# Minibinder variants against a HEPN domain-containing protein

The target is a HEPN domain-containing protein from Glaesserella parasuis.

Target sequence: MIKHTELIERAEILSKQSSEIEWRDSIKHSYYYFYHELNQFLSKHKIDLMDKSYGEHQFAIEKLKSIENRSAKTLARYVQILKDKRVISCYKLDANVSQFQARQQLKECQNAIIKLKELDTLLQEK

Starting binder: NKKARKIMDKIIKKIEKLYEKLSKLFKELKKKKDDEDEVFVIKLKTNDVLGNIYNAIIQYFAVLMA

In silico complex, binder last:
Amino acid sequence: MIKHTELIERAEILSKQSSEIEWRDSIKHSYYYFYHELNQFLSKHKIDLMDKSYGEHQFAIEKLKSIENRSAKTLARYVQILKDKRVISCYKLDANVSQFQARQQLKECQNAIIKLKELDTLLQEK
Amino acid sequence: NKKARKIMDKIIKKIEKLYEKLSKLFKELKKKKDDEDEVFVIKLKTNDVLGNIYNAIIQYFAVLMA
């Protein structure tokens, strides 16, 4: 059993290493840290959909898109790109993944969390 | 040799296409600079293109030095 904050701490350490496998792992951990924060947010505000046919990651994105708020829909577009980068890191062995990209993903996931917290505050006000 | 030159030519063409995409993103950013939500997404897309350019340049020199 681990706490979700260990994912971002591990991602930071991995992003500073010298191997592509560690950089790929950093991208994965950064994404999963955000993903767990997203699910906590969706659960807290009881955001759900009747259509359960999506995979778990896409389902979270679709829930985010369903919120009647422009910033939530924009964040969903942002998250789609981050999910796609995780897919490359996990499955595209022939792709080149650089330390630069691992460090970008770390910052981009942290930026997405900031936007998620702003959205959380906004929804609490009503 | 011929194989290496073919690979390097493909990488150069990829870089040219990525640069065109980057140029379009900068034009879009200038047009939408007052829309904070759009700027947020455009900056992410720009960072993605920059990462792909960086990787392509590294690959080019790896082939050249082989």

All structures and outcomes here come from computation, not from experimental measurement.

## Round 1: D37→I/V41→Y

The substitutions D37→I and V41→Y, both in the binder's second helix, come out behind the starting design in the prediction. One replaces an acid with a branched hydrocarbon, and the other brings in a bulky aromatic ring. Neither sequence is placed reliably on the target, so contacts cannot explain the result. The start remains the working design.

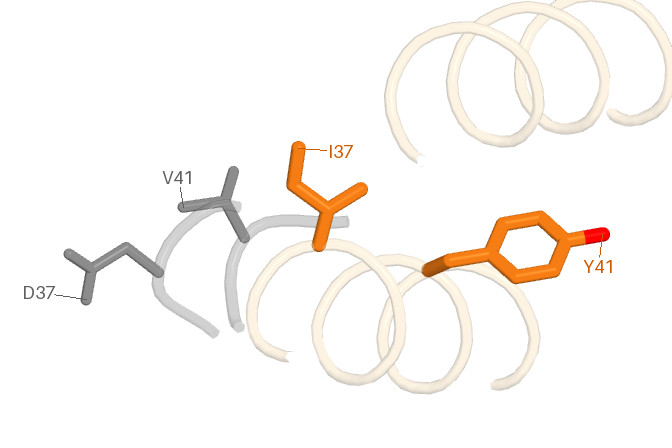
D37→I/V41→Y with the old binder laid onto the new pose, old side chains in gray and new in orange; no target residue, blue in other close-ups, is near enough to draw. The close-ups each come from a single predicted structure, whose polar contacts are dashed; some don't hold up in repeat predictions, and the text doesn't count them.

## Round 2: E36→G/D48→S

Combining E36→G with D48→S also puts the binder behind, and the pair is dropped. Helix 2 loses two negative charges and gains a glycine, which generally weakens helices. With the binding geometry still uncertain, neither substitution can be singled out.

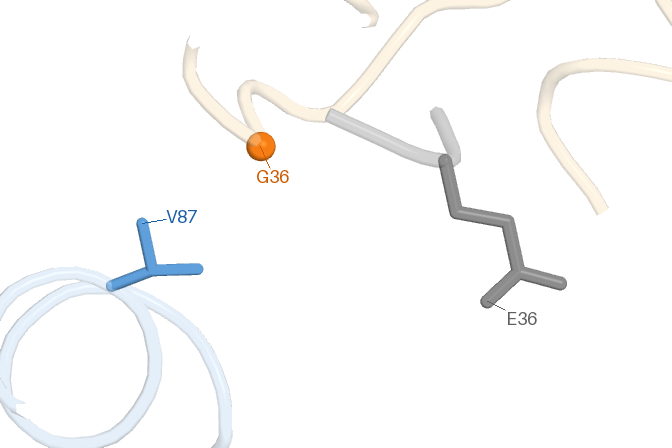
E36→G near target V87, with the old binder laid onto the new pose.

## Round 3: D37→E

D37→E comes out behind in the prediction. The side chain keeps its charge and grows by one methylene, but there is no dependable model of the complex in which to judge that extra reach. The working design is unchanged.

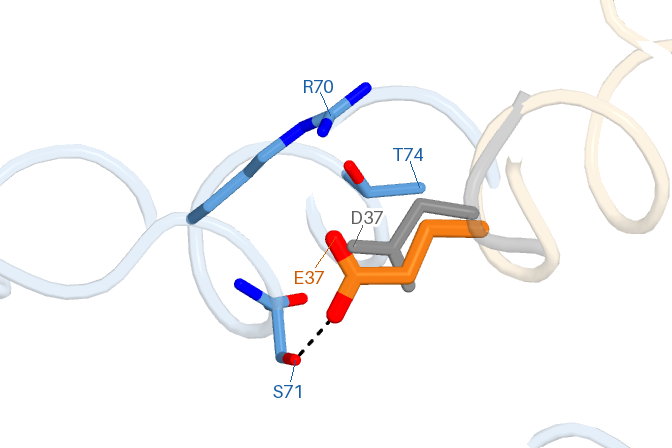
D37→E with target R70, S71 and T74.

## Round 4: E38→D

Shortening the neighboring acid, E38→D, leaves the variant behind the start, and it is set aside. Aspartate usually suits a helix less well than glutamate, which may contribute, though neither binder settles into a clear position on the target.

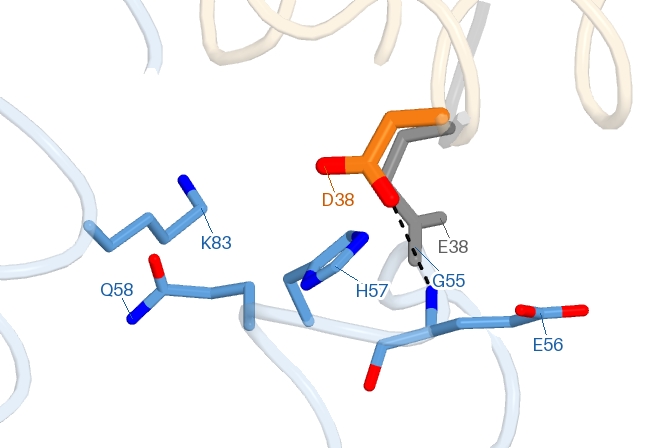
E38→D with target G55, E56, H57, Q58 and K83, the old binder laid onto the new pose.

## Round 5: L44→I

The prediction places L44→I behind the working design. This helix 2 side chain keeps its size and hydrophobicity, while its branch point moves closer to the backbone. The interface is too uncertain in both versions to show any change in packing. L44 stays.

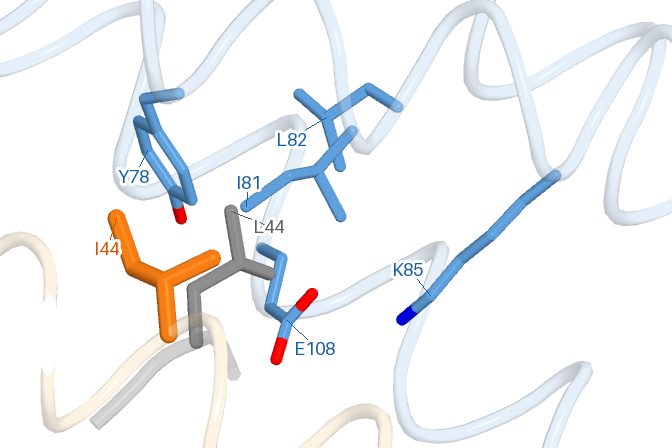
L44→I with target Y78, I81, L82, K85 and E108.

## Round 6: E36→R/L64→K

With E36→R/L64→K, the binder comes out ahead in the prediction and now has a well-defined position on the target. Binder R36, at the beginning of helix 2, forms a salt bridge with target E118, although it also lies near the positive charge of target K115. Binder K64, at the far end of the helix, makes no consistent contact.

The charge reversal may help align the helix, and lysine may suit a position away from the interface better than leucine. The two arrive together, so neither takes the credit alone. Both enter the working design.

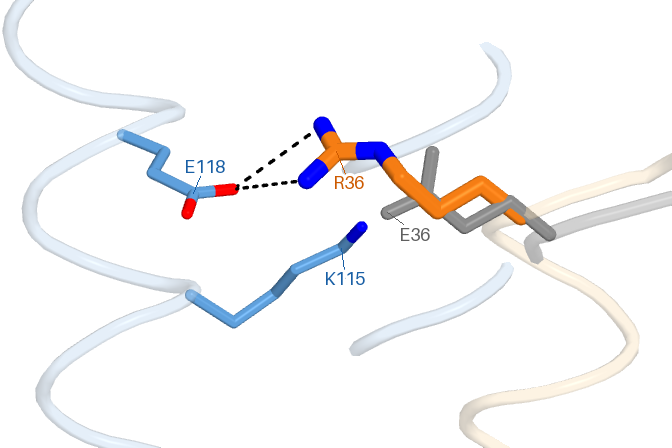
E36→R with target K115 and E118.

## Round 7: G51→V

G51→V falls far behind the new working design. Binder G51, in helix 2, lies in light contact with target F100, Q101 and Q104, and with valine there the complex is no longer modelled reliably. A likely reason is that the helices approach too closely here to admit a branched side chain. Glycine is retained.

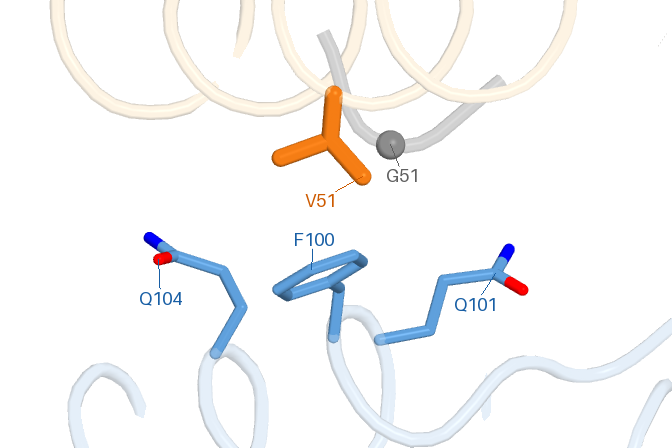
G51→V with target F100, Q101 and Q104.

## Round 8: D37→E

D37→E, now made alongside R36 and K64, comes out ahead and is carried forward. Binder D37 forms salt bridges with target R70 and K115, hydrogen bonds to S71 and rests against S71 and T74. E37 keeps the K115 bridge, lies along R70, S71 and T74, and hydrogen bonds to T74 instead. Farther along the helix, binder Q59 gains contact with target N96.

The longer acid appears to fit this patch better, despite giving up the R70 bridge. The same substitution falls behind in round 3, so its value depends on the surrounding sequence.

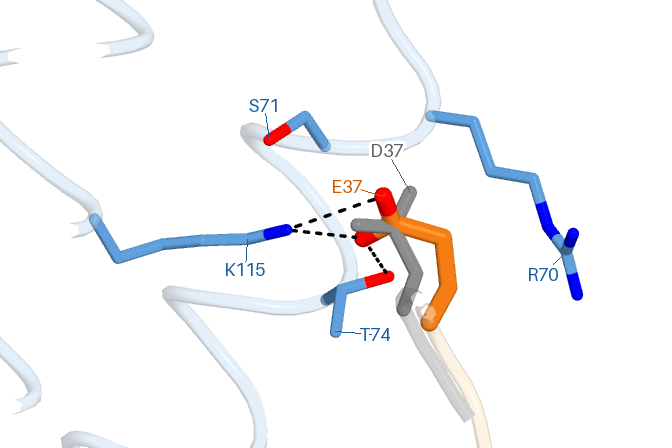
D37→E with target R70, S71, T74 and K115.

## Round 9: D48→T

In the prediction, D48→T lands far behind, and it is not kept. Binder D48, midway along helix 2, only grazes target K85, yet the threonine variant has no trustworthy placement. Such a slight contact does not explain so large a setback.

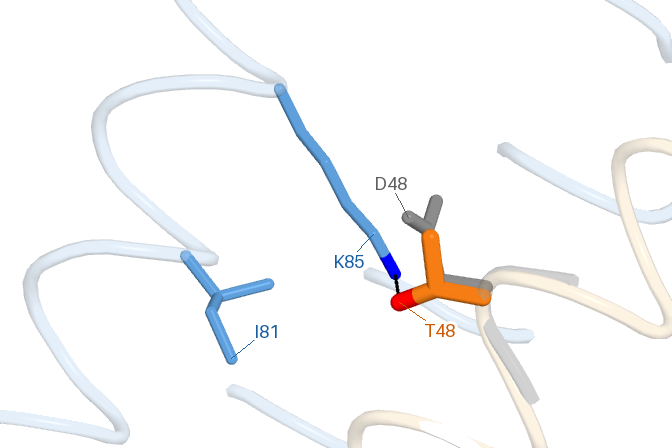
D48→T with target I81 and K85.

## Round 10: E37→D/L50→H

The pair E37→D/L50→H comes out far behind and is discarded. In the working design, E37 engages target R70, S71, T74 and K115, while L50 brushes target F100 and Q104. The variant has no clear binding arrangement.

It differs from the round 6 design, which is well placed with D37, only by H50. That points to the histidine for the lost placement, perhaps because a polar ring suits the edge of target F100 less well than leucine does.

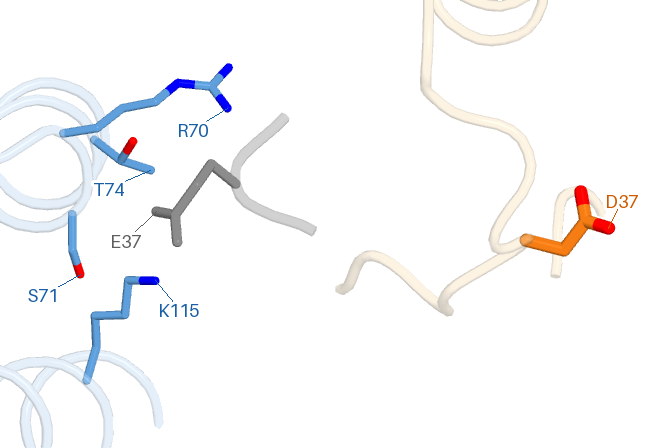
E37→D with target R70, S71, T74 and K115, the variant laid onto the earlier design's pose.

## Round 11: T46→I

T46→I moves the binder ahead in the prediction and joins the working design. Neither residue touches the target consistently, so the contacts offer no explanation. Isoleucine is more hydrophobic and more favorable in helices than threonine, and it may stabilize helix 2 or its packing within the binder.

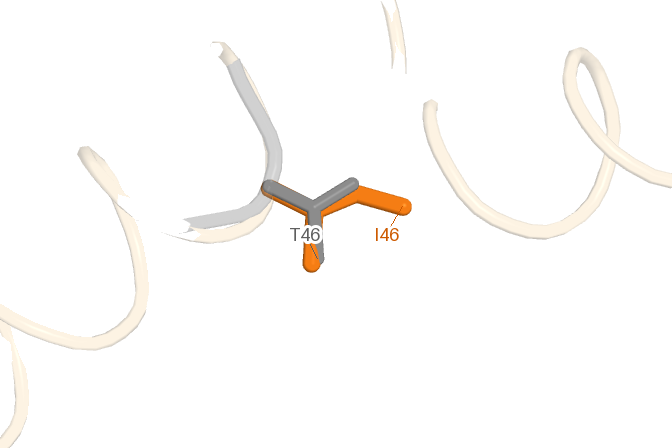
T46→I, with no target residue close enough to draw.

## Round 12: E37→K

Reversing a charge with E37→K sends the variant far behind. Binder E37 pairs with target K115 and hydrogen bonds to T74, whereas the lysine version cannot be positioned with confidence. A positive side chain near target R70 and K115 would probably be repelled. The working design keeps E37.

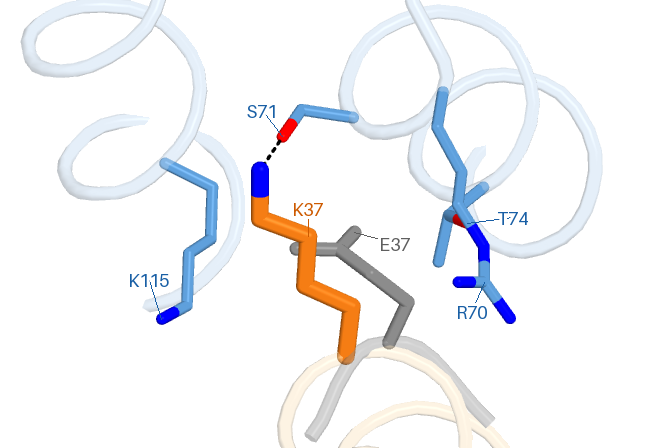
E37→K with target R70, S71, T74 and K115.

## Round 13: F40→E

F40→E comes out far behind in the prediction. Binder F40, in helix 2, nestles against target Y78, N111 and K115. Glutamate stays against K115 and adds a salt bridge to it, but loses Y78 and N111.

Binder E37 rearranges too, trading its K115 bridge, T74 hydrogen bond and R70 packing for an R70 bridge and an S71 hydrogen bond. The two acids may compete for target K115, and the new ion pair seems a poor replacement for aromatic packing. F40 is retained.

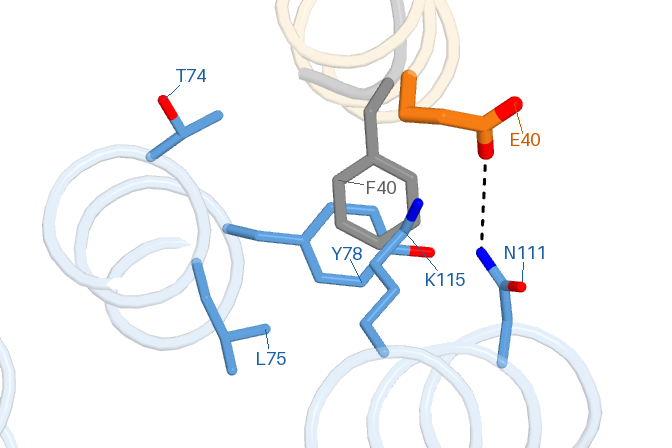
F40→E with target T74, L75, Y78, N111 and K115.

## Round 14: D48→T

Tried on the binder that carries I46, D48→T comes out ahead and becomes part of the working design. D48 sits against target K85 without forming a salt bridge. T48 preserves that contact and adds a hydrogen bond to the lysine, which plausibly accounts for the gain.

Only T46→I separates this variant from the one that falls far behind in round 9. The isoleucine may steady the helix enough for threonine to be useful, although the contacts do not establish this.

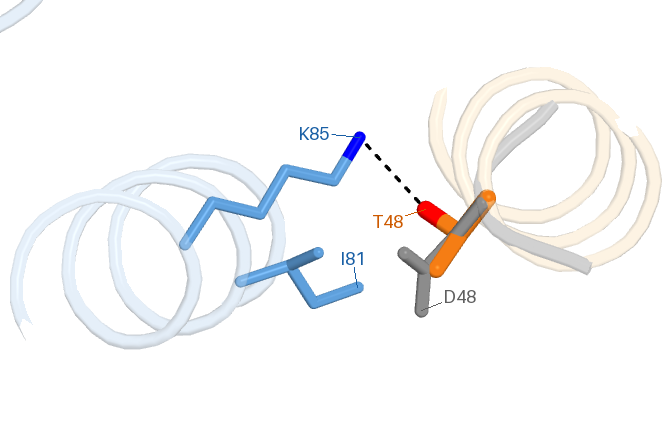
D48→T beside target I81 and K85.

## Round 15: Q59→K

Q59→K finishes about level with the working design. Binder Q59, late in helix 2, leans on target loop residue N96, which lysine only skims. Elsewhere, binder R36 regains its salt bridge with target E118, absent from the current working design. These changes may offset each other, and Q59 stays.

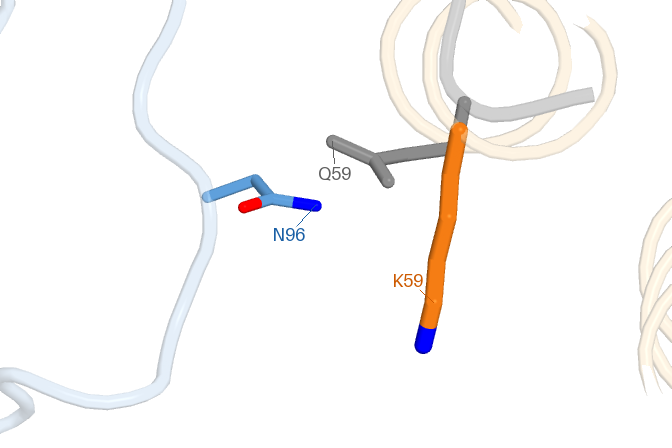
Q59→K with target N96.

## Round 16: E37→A

The prediction puts E37→A far behind, and it is dropped. Alanine has neither the carboxylate that engages target T74 and K115 nor the length that lies along R70 and S71, and the binder's placement becomes uncertain. Alongside round 12, this suggests that avoiding a positive charge is not enough, and that the glutamate itself contributes.

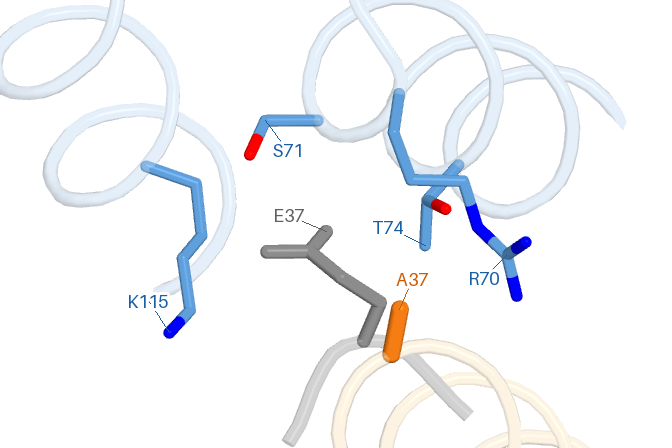
E37→A with target R70, S71, T74 and K115.

## Round 17: D35→E/E38→D

D35→E/E38→D comes out far behind, leaving the working design as it is. Binder D35, in the loop before helix 2, forms a salt bridge with target R70, and binder E38 bridges to R70 and R77. The variant has the same net charge but no dependable fit to the target. Side-chain reach or helix stability may matter here, though the two substitutions cannot be separated.

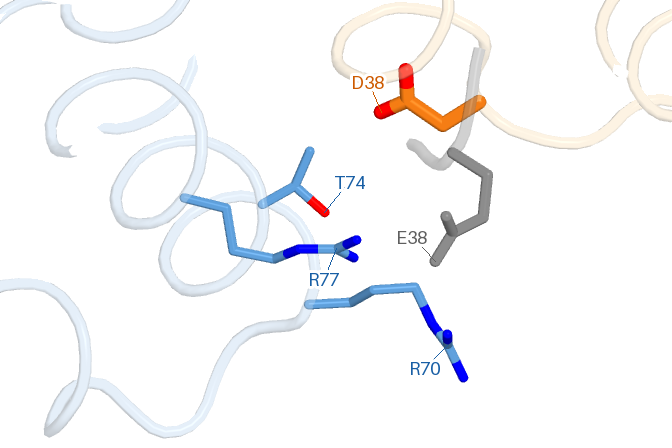
E38→D with target R70, T74 and R77.

## Final design: E36→R/D37→E/T46→I/D48→T/L64→K

The best design overall is the working design from round 14, which comes out far ahead of the start in the prediction and has a confidently modelled interface.

Final binder: NKKARKIMDKIIKKIEKLYEKLSKLFKELKKKKDDREEVFVIKLKINTVLGNIYNAIIQYFAVKMA

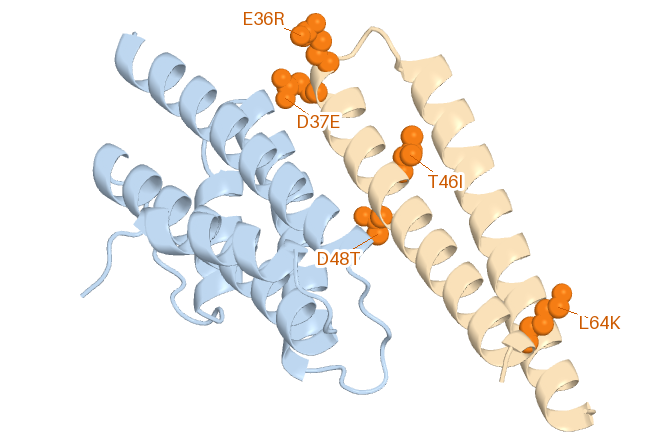
The whole final complex, with the target in pale blue, the binder in pale orange and the side chains that differ from the start as orange spheres.

## What this target wants from a binder

The predictions favor a long helix with acids around its beginning. Binder D35, E37 and E38 meet the basic patch of target R70, R77 and K115. Once R36 and K64 are present, glutamate is the best residue tried at position 37.

In the middle, the modelled interface is largely hydrophobic. Binder F40 lies against target Y78, N111 and K115, V41 against R77, and L44 against Y78, I81, L82 and E108. Binder T48 offers target K85 a small hydrogen-bonding partner, but comes out ahead only with I46 present.

Polar binder side chains continue the interface, with N47 hydrogen bonding to target Q104 and E108, N52 to Q101, and N55 to S98, Q101 and the N96 backbone. Binder Y54 adds a ring against target S98 and F100. These four positions are never varied, so their support is structural only. Binder position 51 appears to need minimal bulk, while position 59 accepts glutamine or lysine.

The predictions disfavor removing or reversing the charge at binder position 37, replacing the F40 ring with an acid, placing histidine at 50 or valine at 51, and exchanging the acid lengths at 35 and 38 together.